# Mutating a minibinder against a DUF3347 protein

The target is a DUF3347 domain-containing protein from Bacteroidota.

Target sequence: MKTLLTFIAATLISIAASAQQNVQGMLDAYLEVKDDLVKSDSRQTALHAKEFLEILGSEKSFAEKEAMLGSVRKIAQTNDIEKQRTAFAELSVMMWTLVKNAGKISYDVYYQYCPMKKAYWLSREASIKNPYYGSSMLTCGKVSDKKMK

Starting binder: DDDDDDSDVGNLSPEDVRLLRRYLRRAKRAKREGSPDAPAATARLFRLMQRLWNKYGDPMERLMEKAAEFLAQ

Predicted complex (target, then binder):
């Protein structure tokens, strides 16, 4: 009887299991990696990806978590910018899924497309700064979708 | 839909298409042959592609996808 009243803690576990992920924190970390790739800075890309791994690893379980960890790990473990960009393309699709399904976000988000890479990314700006080619083709791309704050 | 819009319609000029094909072939050949000029040939190709994207916009999208496929062969 008294131990069944402490089983009301099981309903608290259910409430905690429905808690929303820190999508805003993951998005902020993603955008730092994106900005490094725009600058073609493979070293900073790897360093910021390591920080993103910490943020992502601290999240409670969610459907995309293990796949996202895999992609971010690939970025963090190399200074080869082409390998980083390939893994970043995988990550970007999953990040967009999280952002679309999130509640409120702190800023507008644009889902953008690079026809040369046939790959997407997220940006806070509608203007194109391409993370797959950096200064080689900085404004190559288009907005394909958006989420307003 | 504005006549002043540089992204307006129709095909790329024949001259721009010929130039794009030439730069694509040069970059692909240099890479395939291991030429020390391969990075420079690729950089010239990408600058041209950026100029054409700025000039034409959406009409350039499919050409860029096809160019990427050609380079990957």
């Amino acid at each position: 009887m008294k131990t069944l009243l402490t089983f009301i803690a099981a309903t608290l576990i259910s409430i905690a299991a429905s808690a929303q992920q820190n999508v805003q924190g993951m998005l902020d970390a993603y955008l730092e990696v994106k900005d490094d790739l725009v600058k073609s800075d493979s070293r900073q890309t790897a360093l910021h990806a390591k920080e993103f791994l910490e943020i992502l690893g601290s999240e409670k379980s969610f459907a995309e978590k293990e796949a996202m960890l895999g992609s971010v790990r690939k970025i963090a473990q190399t200074n080869d910018i082409e390998k980083q960009r390939t893994a970043f393309a995988e990550l970007s699709v999953m990040m967009w899924t999280l952002v679309k399904n999130a509640g409120k976000i702190s800023y507008d988000v644009y889902y953008q497309y690079c026809p040369m890479k046939k790959a997407y990314w997220l940006s806070r700006e509608a203007s194109i700064k391409n993370p797959y080619y950096g200064s080689s083709m900085l404004t190559c791309g288009k907005v394909s979708d958006k989420k307003m704050k | 839909d504005d006549d002043d819009d540089d992204s307006d319609v129709g095909n790329l000029s024949p001259e721009d298409v010929r130039l794009l094909r030439r730069y694509l072939r040069r970059a692909k050949r240099a890479k395939r042959e291991g030429s020390p000029d391969a990075p420079a040939a690729t950089a010239r190709l990408f600058r041209l592609m950026q100029r054409l994207w700025n000039k034409y916009g959406d009409p350039m999208e499919r050409l860029m996808e096809k160019a990427a496929e050609f380079l990957a062969q």

All structures here are modeled, so every effect on binding is a prediction rather than a measurement.

## Contacts around the target's M116 and M137

In the binder's helix 3, A68 rests against the target's M116, and E69 forms a salt bridge with the target's K118. (Residues numbered above 100 always belong to the target.) What is the expected affinity change for the A68S/E69I variant?

None to speak of. S68 keeps the M116 contact and hydrogen-bonds to its backbone, while I69 only grazes K118. The new bond may offset the lost salt bridge, or both may matter little. The starting binder remains the parent sequence, the best design so far and the base for further mutations.

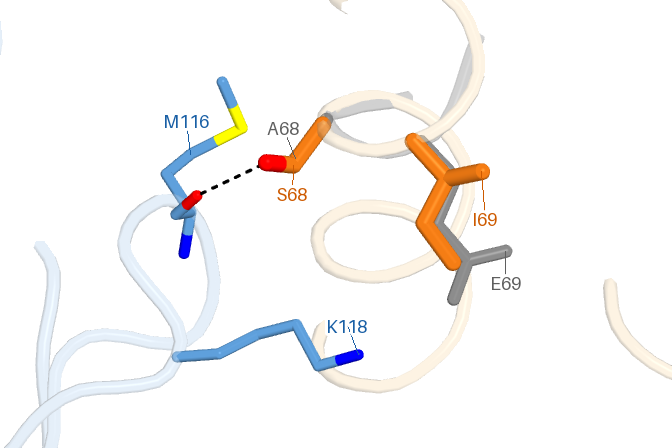
A68S/E69I beside M116 and K118, with old side chains in gray, new ones in orange and target residues in blue. The close-ups each come from a single predicted structure, whose polar contacts are dashed; some don't hold up in repeat predictions, and the text doesn't count them.

Q50, in the binder's helix 2, lies against M137 and hydrogen-bonds to the T139 side chain and the backbone of L138, T139 and C140. E65, in helix 3, hydrogen-bonds to Y113 and touches P115 and K118. Say we engineered Q50I/E65R into the binder. Gain, loss, or no real change in predicted binding?

Loss. The binder shifts, I50 touches only C140, and R65 brings a positive charge close to K118. Lost hydrogen bonds and charge repulsion probably both contribute. The parent sequence stays.

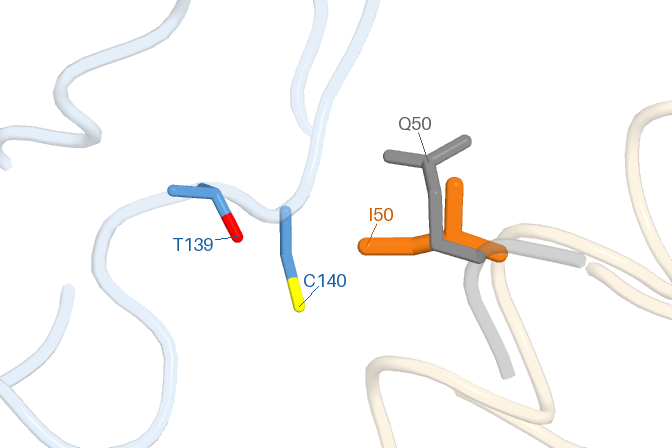
Q50I near the target's T139 and C140, with the old binder overlaid on the new pose.

The ring of F46, in helix 2, covers the target's Y133, S136 and M137, and E65 bonds to Y113. How is binding predicted to shift, if at all, with F46K/E65M?

It shifts sharply downward, and no reliable complex emerges. A flexible, charged lysine may be a poor substitute for a flat ring, and methionine cannot reproduce glutamate's polar contacts.

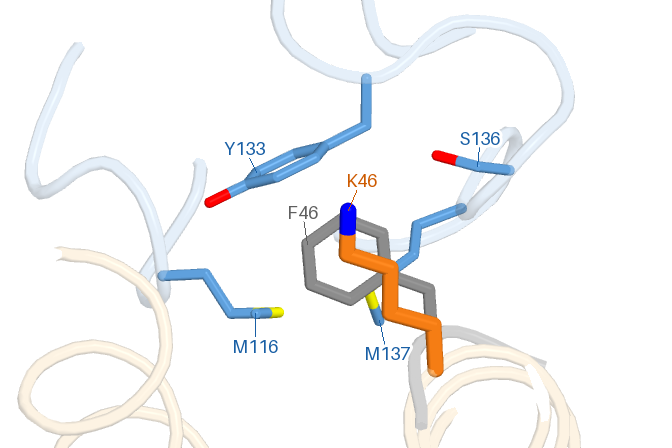
F46K with the target's M116, Y133, S136 and M137.

F46 and Q50 sit a helical turn apart, and both touch M137. Is F46I/Q50V expected to make this binder stickier to the target?

No, far less sticky. Each new side chain reaches only M137, and the hydrogen bonds from position 50 disappear. These short, branched residues seem unable to span the target's loop.

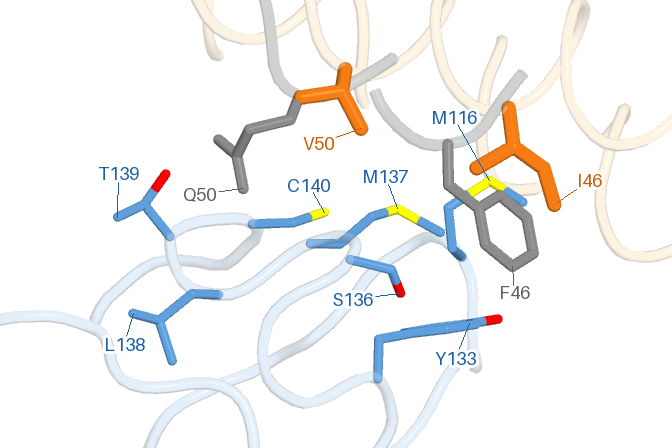
F46I/Q50V with the target's M116, Y133 and S136 through C140.

In helix 3, D58 forms a salt bridge with the target's K142, and A68 touches M116. What is the expected affinity change for D58N/A68Q?

A decrease. N58 hardly meets K142, while Q68 still rests on M116. Asparagine resembles aspartate in shape but lacks its charge, so the missing salt bridge is a plausible cause, though the bulkier glutamine may share the blame.

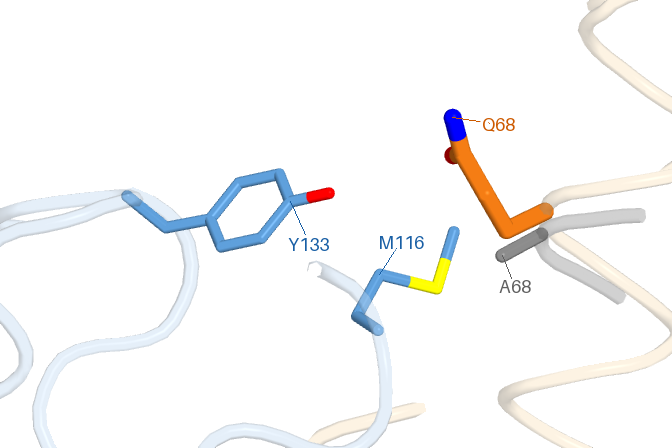
A68Q near the target's M116 and Y133.

## The hydrophobic center and its polar rim

The binder's M49, in helix 2, meets the target's M116. E61, in helix 3, leans on Y113 and pairs with the charge of K142. Say we introduced M49R/E61L. Does the model give a gain, a loss, or no real change in binding?

A large loss, with no dependable placement of the binder. Arginine would put a charge into a contact between methionines, which is likely costly. Leucine also gives up a salt bridge, and the two effects cannot be separated.

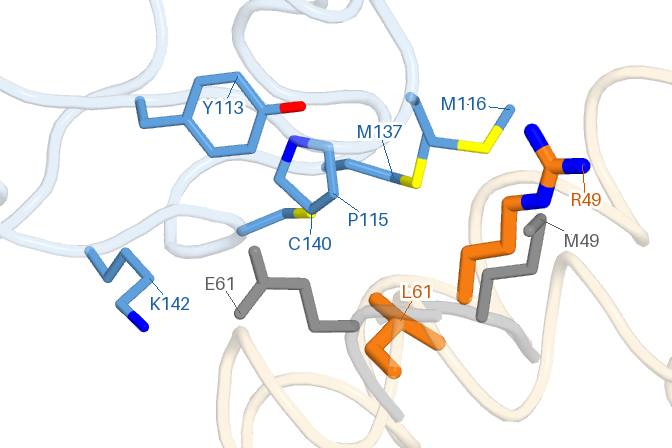
M49R/E61L overlaid on the earlier pose, with the target's Y113, P115, M116, M137, C140 and K142.

Q50 bonds to the target's loop backbone, and W53, a turn further along helix 2, lies across P115, C140 and G141. Which way, if any, does predicted binding shift with Q50L/W53M?

It shifts far downward, and the modeled complex becomes uncertain. Leucine has no side-chain amide for hydrogen bonding, and methionine lacks tryptophan's broad face. Being hydrophobic is apparently not enough for this pair.

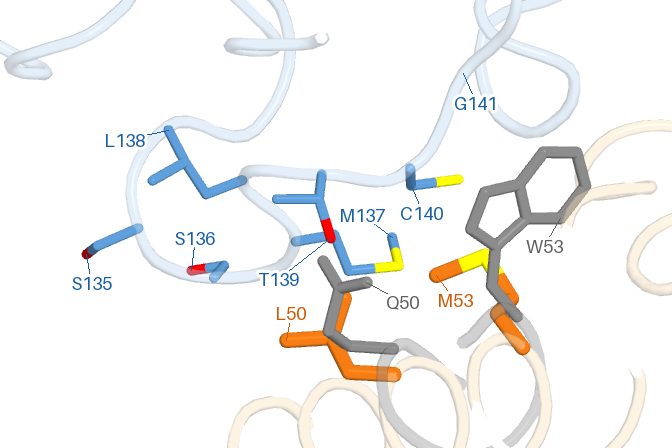
Q50L/W53M overlaid on the earlier pose, beside the target's S135 through G141.

Q50 and D58 make polar contacts with the L138–C140 stretch and K142, respectively. Should we expect Q50M/D58Q to make the binder stickier?

No, much less sticky. M50 touches M137 and C140 without the hydrogen bonds, and Q58 finds no lasting partner. Methionine roughly matches glutamine in length, which suggests that position 50 needs polarity as well as reach, although the K142 salt bridge is lost too.

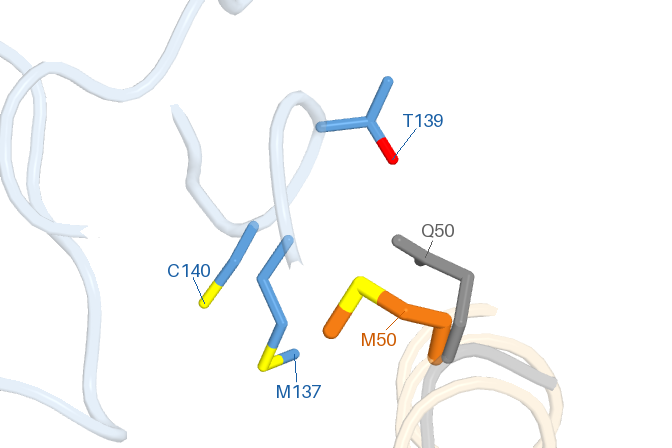
Q50M near the target's M137, T139 and C140, with the old binder overlaid on the new pose.

M49 touches M116, while E65 sits among Y113, P115 and K118. What affinity change is expected for M49F/E65Y?

A large decrease. F49 has no stable contact with the target, and Y65 touches only K118. The binder's Q50 also loses its bond to L138, and W53 leaves C140. The rigid rings may fit poorly enough to disturb their neighbors.

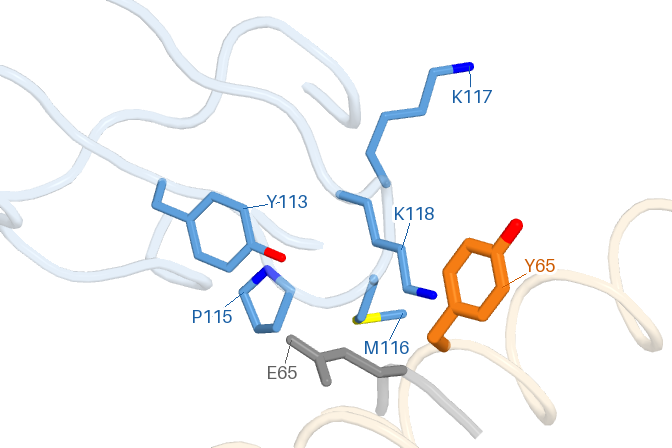
E65Y with the target's Y113 and P115 through K118.

W53 in helix 2 and M64 in helix 3 both press on P115 and C140, and M64 also reaches M116. Say we built W53Q/M64V. Gain, loss, or no real change in computed binding?

A heavy loss, with no convincing bound arrangement. Both replacements are smaller and glutamine is polar, so together they probably remove much of the nonpolar surface covering this patch.

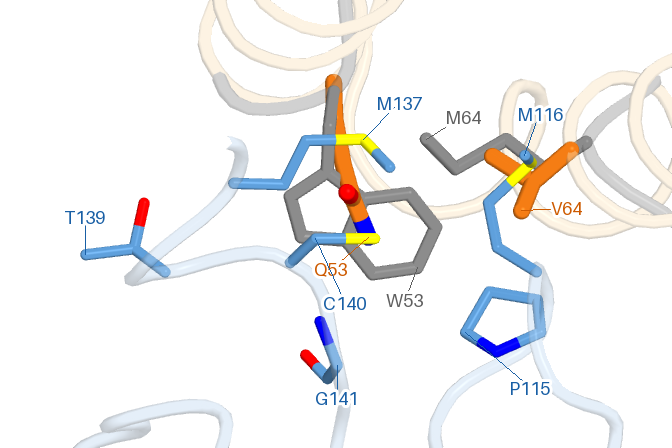
W53Q/M64V overlaid on the earlier pose, with the target's P115, M116, M137 and T139 through G141.

M49 and E65 approach the target's Y113–K118 stretch from different helices, the first at M116 and the second at Y113, P115 and K118. How does modeled binding shift, if at all, with M49T/E65R?

It shifts steeply downward, and the binder cannot be placed with confidence. Threonine may be too short to reach M116, and arginine could again repel K118.

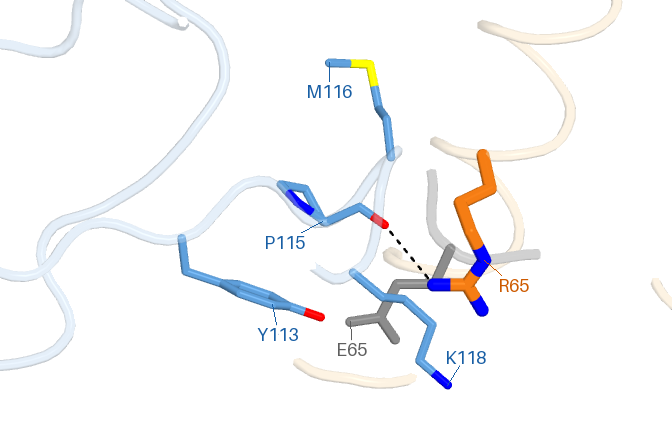
E65R beside the target's Y113, P115, M116 and K118.

## The flanks near the target's Y133, K118 and K142

On one flank, F46 covers Y133, S136 and M137. On another, E61 meets Y113 and K142. Is F46E/E61G predicted to make the binder stickier?

No, far less sticky, and no trustworthy complex forms. Glutamate brings a charge to a largely nonpolar patch, while glycine removes side-chain contact at 61 and can loosen a helix. Either could be responsible.

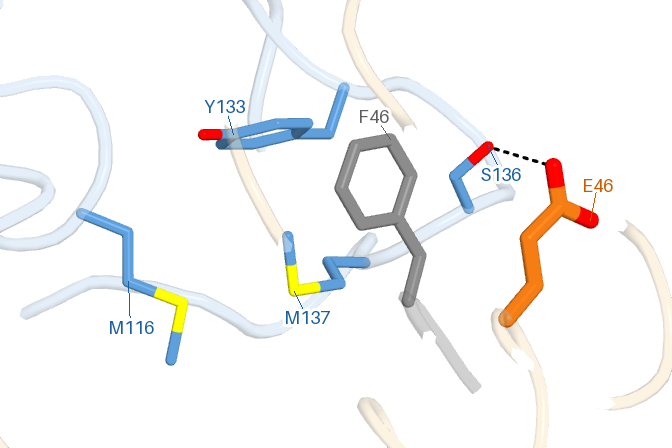
F46E with the target's M116, Y133, S136 and M137.

The binder's M49 and A68 both lie against the target's M116. What is the expected affinity change for M49K/A68G?

A large decrease, again without a well-defined pose. Like arginine before it, lysine would place a charge against methionine, a likely penalty. Glycine's own effect cannot be read from this pair.

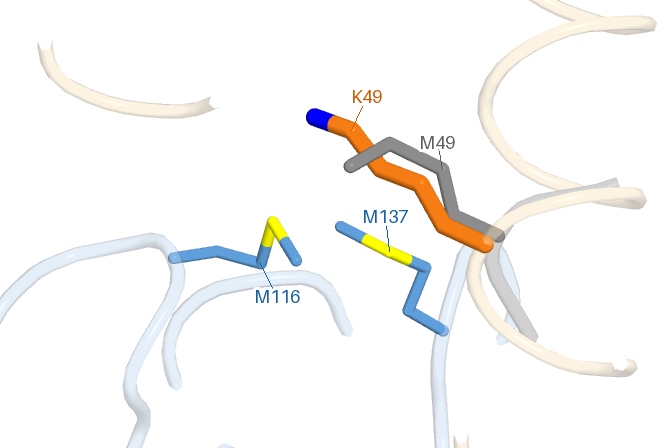
M49K near the target's M116 and M137.

F46 lies on the Y133–M137 loop, and E69 pairs with K118. Say we engineered in F46H/E69D. Gain, loss, or no real change in predicted binding?

Gain. H46 keeps a ring against Y133 and M137 and adds a hydrogen bond to S136, while the shorter D69 preserves the salt bridge. M49 now also reaches M137, though Q50 loses its bond to C140. A ring with a polar edge plausibly suits this serine-containing patch, but neither mutation is tested alone. This variant becomes the parent sequence.

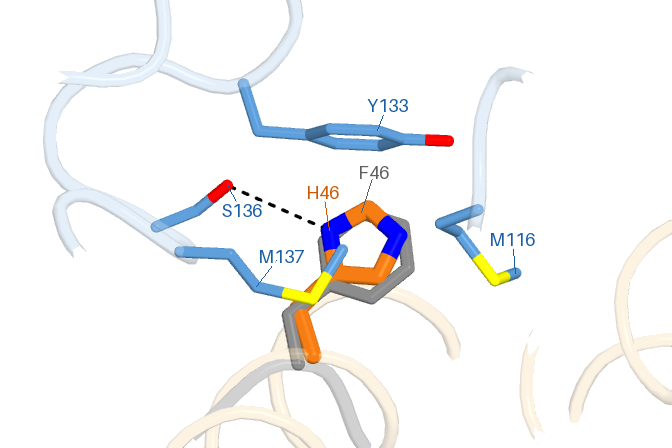
F46H with the target's M116, Y133, S136 and M137.

In the new parent sequence, E61 touches P115 and pairs with K142, and E65 still bonds to Y113. How is binding expected to shift, if at all, with E61F/E65F?

It shifts strongly downward, leaving the complex unresolved. Adding bulky rings may crowd the surface around P115, and both acids are removed from the neighborhood of the target's lysines.

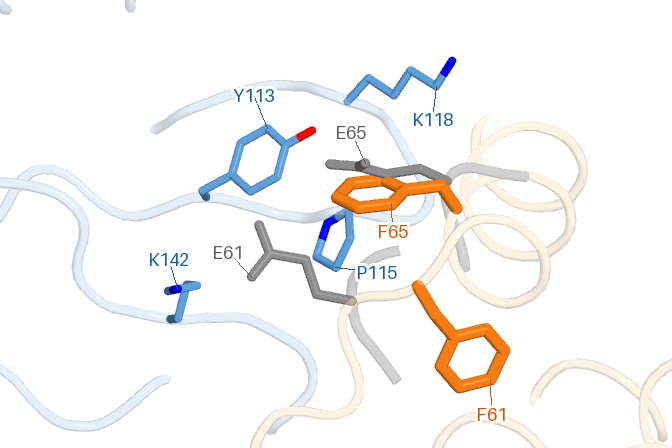
E61F/E65F overlaid on the earlier pose, with the target's Y113, P115, K118 and K142.

E61 lies between P115 and K142, and A68 sits against M116. Does E61I/A68G make this binder stickier in the prediction?

Yes, stickier. I61 rests on P115 without a salt bridge, and G68 only brushes M116. The binder also loses W53's contact with P115 and a hydrogen bond from N54 to T139, so the contacts do not readily explain the gain. Isoleucine may suit the nonpolar proline ring, but neither mutation can be credited alone. Evidently this salt bridge is dispensable, and glycine at 68 is tolerable. Both mutations join the parent sequence.

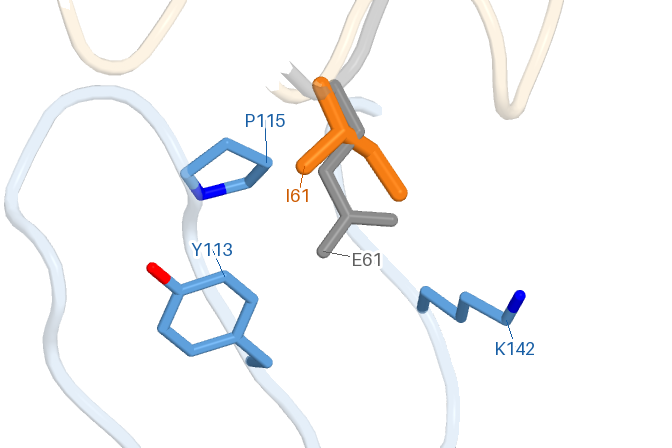
E61I beside the target's Y113, P115 and K142.

D58 still pairs with K142, while G68 sits at the fringe of M116. What affinity change is expected for D58S/G68D?

A decrease. D68 touches M116 and gains a salt bridge to K118, but S58 loses hold of the target, and H46 parts from S136. The new charge pair apparently cannot make up for these losses. The parent sequence is unchanged.

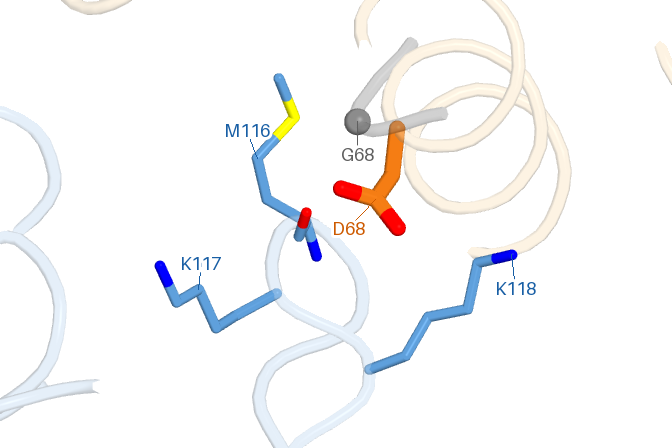
G68D with the target's M116, K117 and K118.

R44, in helix 2, makes no consistent contact with the target, whereas M64 touches P115, M116 and C140. Say we made R44Q/M64F. Gain, loss, or no real change in modeled binding?

No real change. Q44 likewise stays clear of the target. F64 keeps M116 and C140 but leaves P115, which W53 picks up again, so position 64 seems to accept another large hydrophobic residue. The parent sequence is retained.

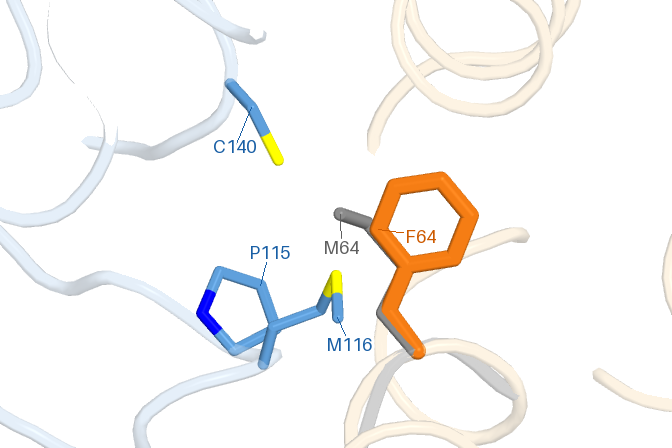
M64F with the target's P115, M116 and C140.

## What the target wants from a binder

The best design carries F46H/E61I/A68G/E69D. It is predicted to bind far better than the starting binder, with a confidently modeled interface.

Final binder: DDDDDDSDVGNLSPEDVRLLRRYLRRAKRAKREGSPDAPAATARLHRLMQRLWNKYGDPMIRLMEKAGDFLAQ

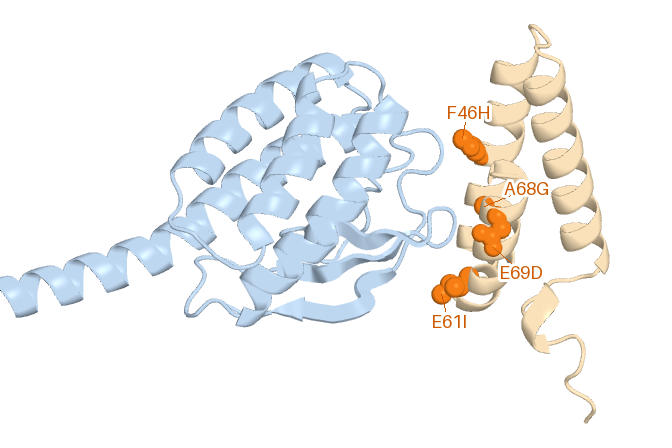
The final complex, with the target in pale blue, the binder in pale orange and the side chains that differ from the start as orange spheres.

Because mutations come in pairs, preferences at single positions are inferences. The predictions favor a hydrophobic center on the target's P115, M116, M137 and C140, supplied by the binder's M49, W53 and a large nonpolar residue at 64, methionine or phenylalanine. Isoleucine at 61 fits beside P115, although variants with leucine, phenylalanine or glycine there fare badly.

Around that center they favor specific polar partners. Position 46 suits a ring, with histidine also able to bond to S136. Position 50 suits glutamine, which bonds to the loop at L138 and T139. Acids are favored at 58 for K142 and at 65 for Y113 and nearby K118. Aspartate at 69 also pairs with K118, though this position looks more forgiving, and 68 accepts small residues.

The predictions disfavor charges at 46 or 49, hydrophobic replacements for Q50, smaller residues at 53, loss of the acid at 58, and positive or hydrophobic side chains at 65.